The target was a bacterial protein containing a Protein NO VEIN C-terminal domain. Its binding site combined the N-terminal segment and several loops with strands rich in tyrosine.

Target sequence: MRPDGGYVIEIKGVADNGATDAAYYNPRSIHVAKAQASREGSTIKLYIELRDVNYPGSHYVLSYDPKTDQLNGTYYQAVAKETYEIFFERMK

Starting binder, a 116-residue nanobody: QLQLVESGGGLVQAGGSLRLSCTASGSAYNMGWFRQGPGKEREFVAVIDVEDGTTYYVDSVKGRFTISRDNAKNTLYLQMNSLKSEDTAVYYCAAETLPDYGPRYWGKGTRVTVSS

This is the structural model for those sequences.
Amino acid sequence: MRPDGGYVIEIKGVADNGATDAAYYNPRSIHVAKAQASREGSTIKLYIELRDVNYPGSHYVLSYDPKTDQLNGTYYQAVAKETYEIFFERMK
Amino acid sequence: QLQLVESGGGLVQAGGSLRLSCTASGSAYNMGWFRQGPGKEREFVAVIDVEDGTTYYVDSVKGRFTISRDNAKNTLYLQMNSLKSEDTAVYYCAAETLPDYGPRYWGKGTRVTVSS
């Protein structure tokens, strides 16, 4: 959950090639056009691209931080064409 | 500029109920409630989708709090039932202007105190 707005990523599965079955909510379900997990050294990376009404290619570029158990990175808001630093915390 | 005005805060005994209101001066996208308890950072409470009315709650309030909106009055509500001392906080109404942009407009807050 991104605590600044209550936005939620759900990771349902990751294939061997890194293709990721993900869902996204604000709070309605938003279409995930592409989700890809990868590893950069010891760091797990996640890319999520959203394409829906008002989401014309908005996307996350995220890294997993095991010390905080958070996904940290950026959100590109494709309507505004602006990039923001953000994080997701694990939900219980 | 969008203005948000909260009301309905007060002192209430544990187990009691309180209803918060937030009136917006104009149109907003999704609207929600946040709260800041003593010595804590502001935390998300609830949000309602402007298009289909889908709601989402933080787990600590789920089943006890209900968010709703009266679109004709541009008013957001938070019905708080079965209140606990840990619900003591300043409650903020928040609104965003674009999807997932984060809230850009905040009310000044309304204080809720839950006594044991």

Residues are numbered sequentially along each chain, without an antibody numbering scheme. All structures were computed, and every effect on binding is a prediction rather than a measurement.

Bearing the N30→L substitution, the binder was predicted to bind with about unchanged strength. N30, in the first binding loop, had hydrogen-bonded to target N26, whereas leucine only grazed target Y7, N26 and P27. That bond appeared dispensable, and the starting design remained the incumbent, the best design so far.

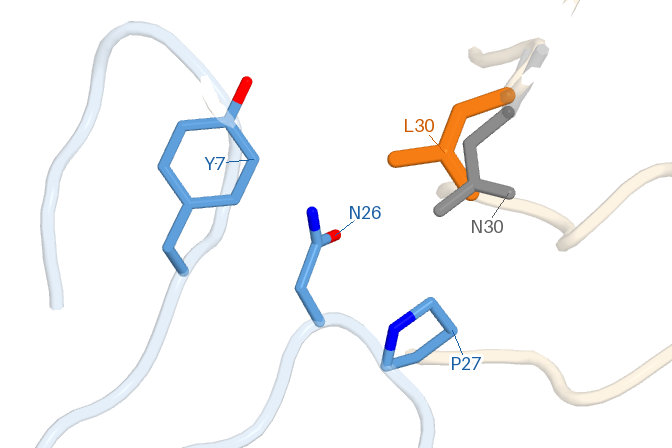
N30→L near target Y7, N26 and P27, with the old side chain gray, the new one orange and target residues blue. These views use one predicted model apiece and draw its polar contacts as dashes; the discussion ignores those that don't recur across predictions.

Relative to the incumbent, Y101→R seemed in the model to favor complex formation greatly, and it was carried forward. In the third binding loop, tyrosine had hydrogen-bonded to target E82 and Y84, while arginine kept only the packing against Y84. A flexible, positive side chain may have suited the surroundings of acidic E82 better than a ring.

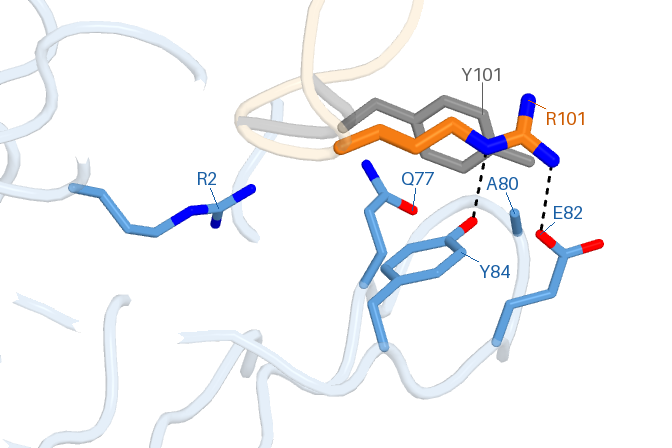
Y101→R with target R2, Q77, A80, E82 and Y84.

The predicted outcome for G102→D, compared with the incumbent, was a loss. Glycine's backbone hydrogen bond to target Y7 disappeared, as did one from binder P99 to target Y75. The new carboxylate also lay near target D4, where repulsion was likely. Glycine was retained.

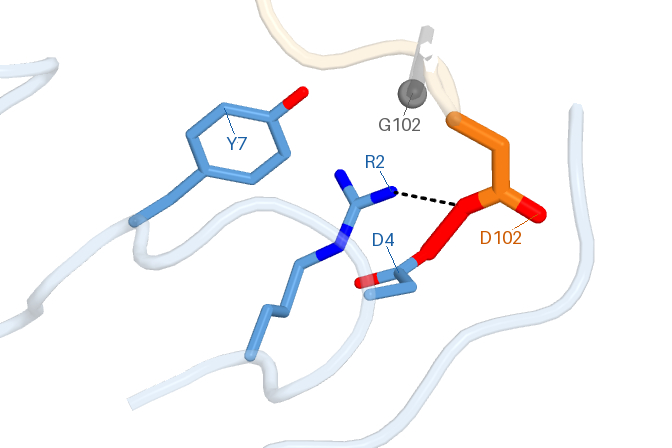
G102→D with target R2, D4 and Y7.

Binding was computed for T55→S + E96→D, which hurt it and was discarded. Binder position 55 made little contact either way. Aspartate kept the hydrogen bond to target Y7 but lost glutamate's packing there, perhaps through shorter reach. Binder Y56 gained contact with target M91, while binder P99 lost its bond to target Y75. Neither mutation was tested alone.

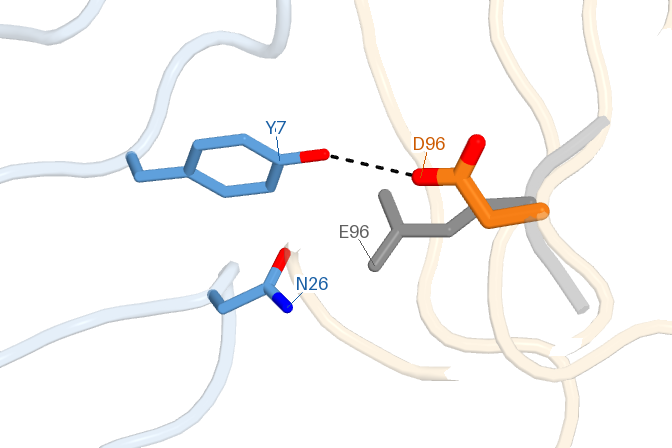
E96→D with target Y7 and N26.

With Y29→F, the binder was predicted to bind more strongly and became the incumbent. Tyrosine had rested against target N54, and phenylalanine reached target Y55 as well. Removing the hydroxyl may have let the ring settle more closely. Binder Y56 also gained packing against target G6 and M91.

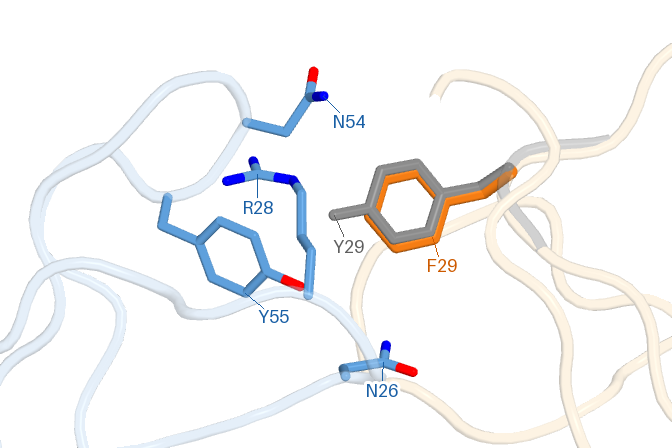
Y29→F with target N26, R28, N54 and Y55.

Against the incumbent, D100→M was predicted to disfavor complex formation severely and was dropped. Aspartate had nestled among target Y7, Y24, N26, Y55 and Y75, hydrogen-bonding to Y24, N26 and Y55. The mutant could not be placed reliably on the target, plausibly because methionine cannot replace a carboxylate as partner to those hydroxyl and amide groups.

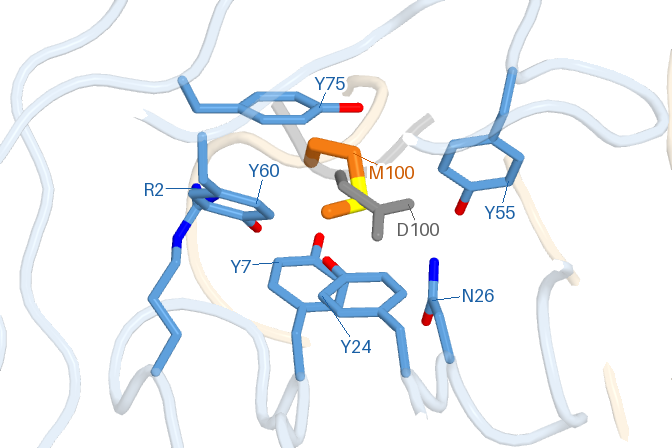
D100→M with target Y7, Y24, N26, Y55 and Y75.

For T55→W, the modeled result was a loss, so threonine stayed. Both side chains merely brushed target P27. Binder D52 gained contact with target R28, but binder N30 and E96 lost hydrogen bonds to target N26, suggesting that the bulky ring disturbed the interface indirectly.

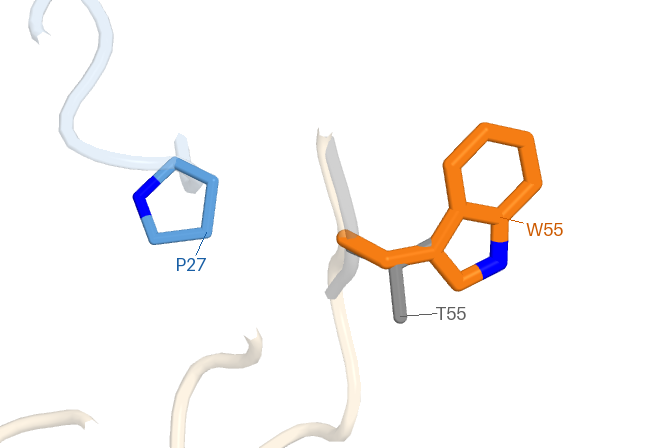
T55→W beside target P27.

Evaluation of D49→N + L98→I indicated that the pair helped predicted binding, and both were kept. Binder position 49 gave up its salt bridge to target R28 and most of its contact with target P27, while binder D52 took over the pairing with R28. Isoleucine packed against target Q77, which leucine had only skimmed. Binder F44 and Y56 added contacts, whereas F29 lost its packing and N30 a hydrogen bond. The gain could not be assigned to either mutation.

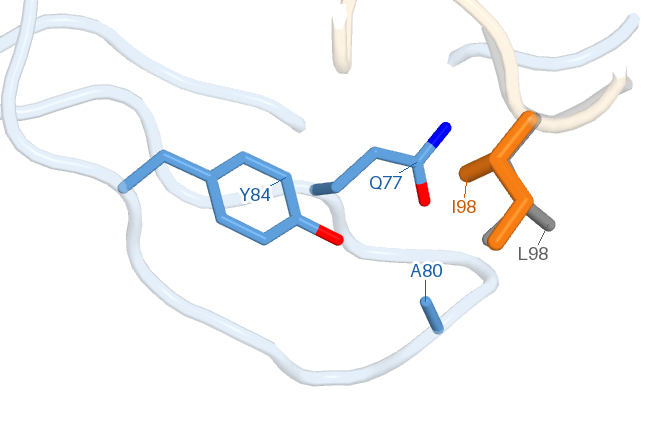
L98→I with target Q77, A80 and Y84.

Carrying T54→S + D100→E, the binder was expected to bind more strongly and replaced the incumbent. Serine, in the second binding loop, preserved threonine's packing on target R28 and the hydrogen bond to its backbone, and added contact with target P27. Glutamate reproduced all of aspartate's contacts, so the pocket evidently accepted a longer acid. These small differences did not clearly explain the gain.

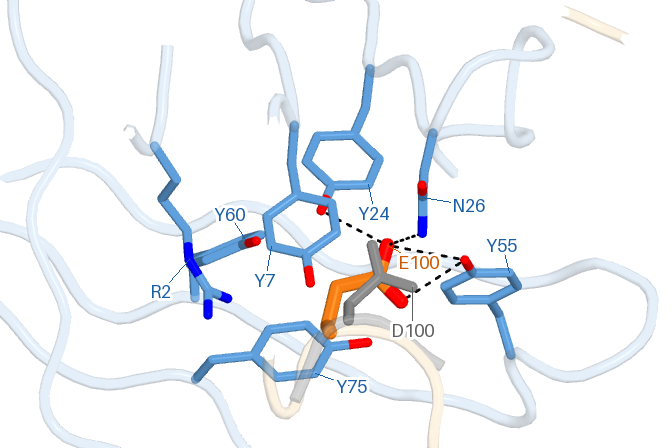
D100→E with target R2, Y7, Y24, N26, Y55 and Y75.

Relative to the incumbent, Y56→W + P99→H appeared in the model to disfavor association strongly and was set aside. Tryptophan retained tyrosine's contacts with target V8, P27 and M91, but not G6. Histidine lay against target N54 and Y55 but lacked proline's backbone hydrogen bond to target Q77. Losing proline's rigidity may have altered the loop, although either mutation could have been responsible.

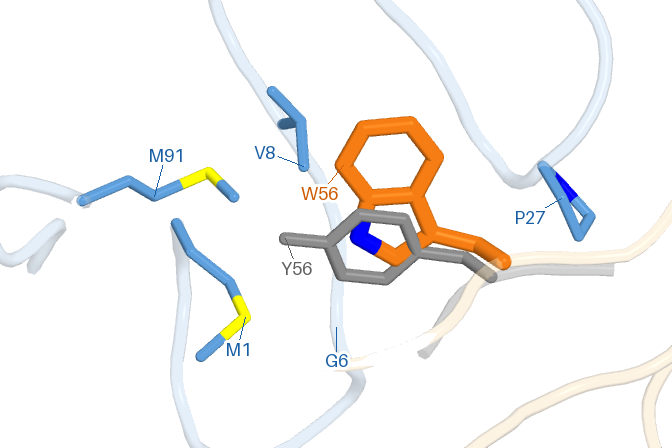
Y56→W with target M1, G6, V8, P27 and M91.

The computed outcome for Y56→N + R101→Q was a wash, leaving the incumbent in place. Asparagine exchanged tyrosine's broad packing for a hydrogen bond to the backbone of target G6. Glutamine stayed against target Y84 without the salt bridge that arginine by then made to target E82. The new bond, and contact between binder F44 and target M1, may have offset the losses.

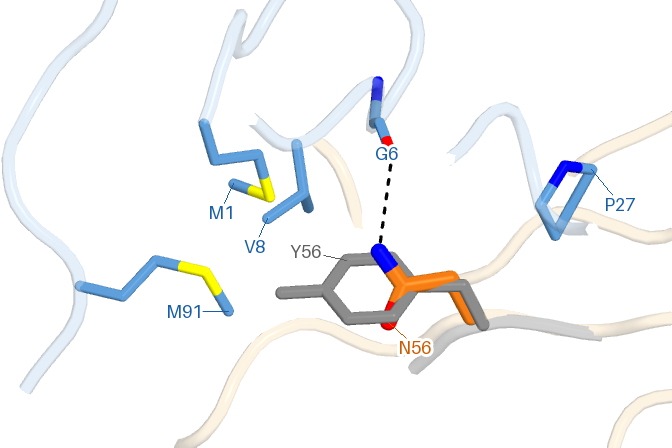
Y56→N with target M1, G6, V8, P27 and M91.

Binding was modeled for E100→G, which weakened it and was not kept. The backbone hydrogen bond to target R2 survived, but every side-chain contact in the tyrosine-lined pocket vanished, the likely cause of the decline. Binder S54 and Y56 also lost some packing.

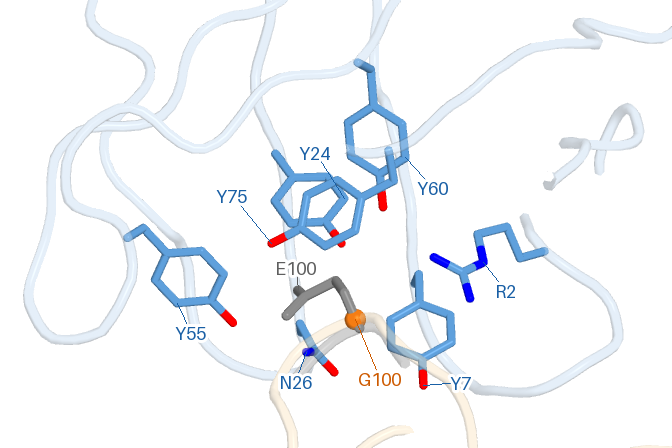
E100→G with target R2, Y7, Y24, N26, Y55 and Y75.

Bearing N49→F + E96→L, the binder was predicted to bind far less strongly and was rejected. Asparagine had only grazed target P27, whereas glutamate had both packed against and hydrogen-bonded to target Y7. No dependable arrangement of the complex emerged. Loss of that bond or crowding by phenylalanine could have contributed.

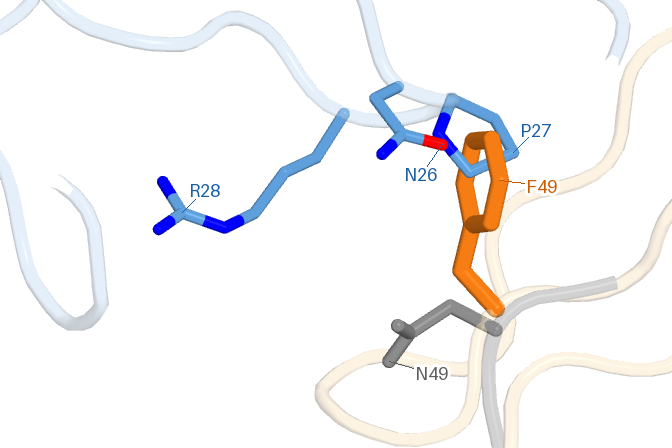
N49→F, laid onto the earlier design's pose, with target N26, P27 and R28.

Compared with the incumbent, S54→T + E100→G was computed to disfavor complex formation greatly and was not adopted. Glycine again emptied the pocket, while threonine touched target P27 and R28 without serine's hydrogen bond to the R28 backbone. Binder I98 also lost its packing on target Q77. The decline exceeded that of E100→G alone, suggesting a preference for serine, at least in this background.

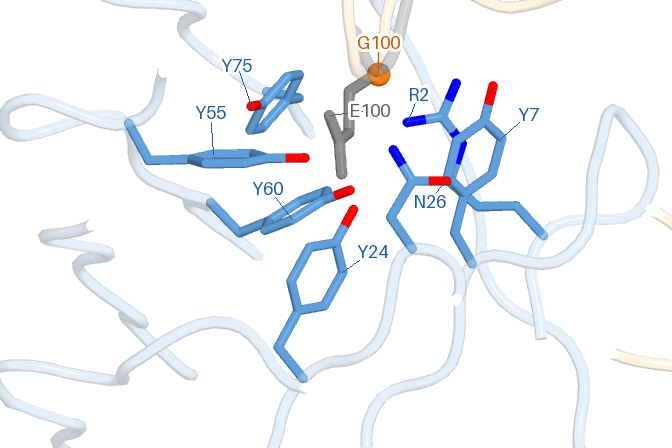
E100→G in the double mutant, with target Y7, Y24, N26, Y55 and Y75.

The predicted result for R101→F was a loss, and arginine remained. Phenylalanine packed more widely, against target Q77, A80, E82 and Y84, but forfeited the salt bridge to E82. Together with the earlier tyrosine, this suggested that a flexible polar side chain was worth more here than aromatic surface.

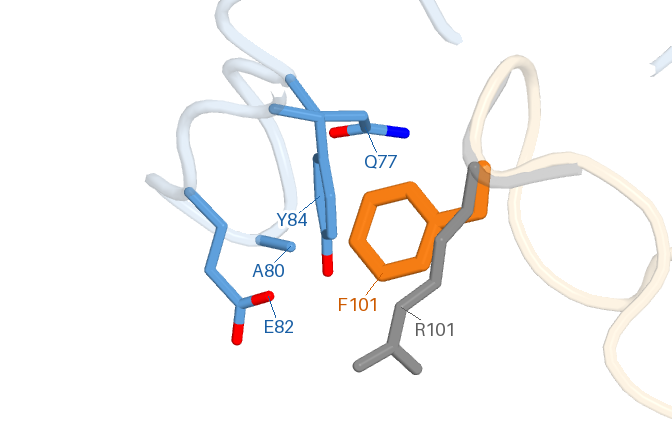
R101→F with target Q77, A80, E82 and Y84.

Binding was evaluated for V47→E + E100→I, which was predicted to hurt it severely, and the incumbent stood. Valine, in the binder framework, had lightly touched target G5 and P27, and glutamate had filled the polar pocket. The mutant yielded no trustworthy pose. This echoed the nonpolar methionine at position 100, although the new charge at 47 may also have mattered.

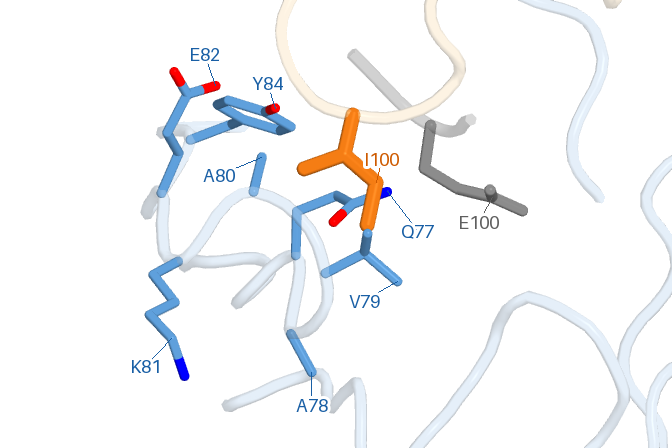
E100→I, laid onto the earlier design's pose, with target Q77 through E82 and Y84.

The best design overall carried Y29→F + D49→N + T54→S + L98→I + D100→E + Y101→R. It was predicted to bind far better than the start, with a confidently modeled interface.

Final sequence: QLQLVESGGGLVQAGGSLRLSCTASGSAFNMGWFRQGPGKEREFVAVINVEDGSTYYVDSVKGRFTISRDNAKNTLYLQMNSLKSEDTAVYYCAAETIPERGPRYWGKGTRVTVSS

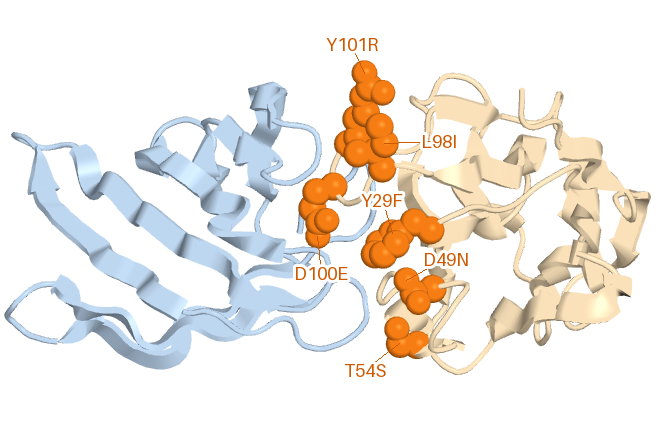
The final complex, with the target pale blue, the binder pale orange and side chains differing from the start as orange spheres.

The predictions favored an interface centered on the binder's third loop. Position 100 called for an acid, glutamate in the best design, to hydrogen-bond with target Y24, N26 and Y55. Arginine at 101 suited target E82 and Y84, although glutamine was tolerated in a double mutant. Binder E96 and G102 held target Y7, while binder I98 and P99 met target Q77. Elsewhere, the models favored phenylalanine at 29 and a design with small, polar S54 and acidic D52 beside target R28, and with aromatic F34, F44 and Y56 against the target's N-terminal segment.

The predictions argued against glycine or nonpolar residues at binder position 100, aromatic rings at 101, aspartate at 102 and tryptophan at 55. Replacing binder E96 or P99 also looked unfavorable, though that evidence came only from paired mutations.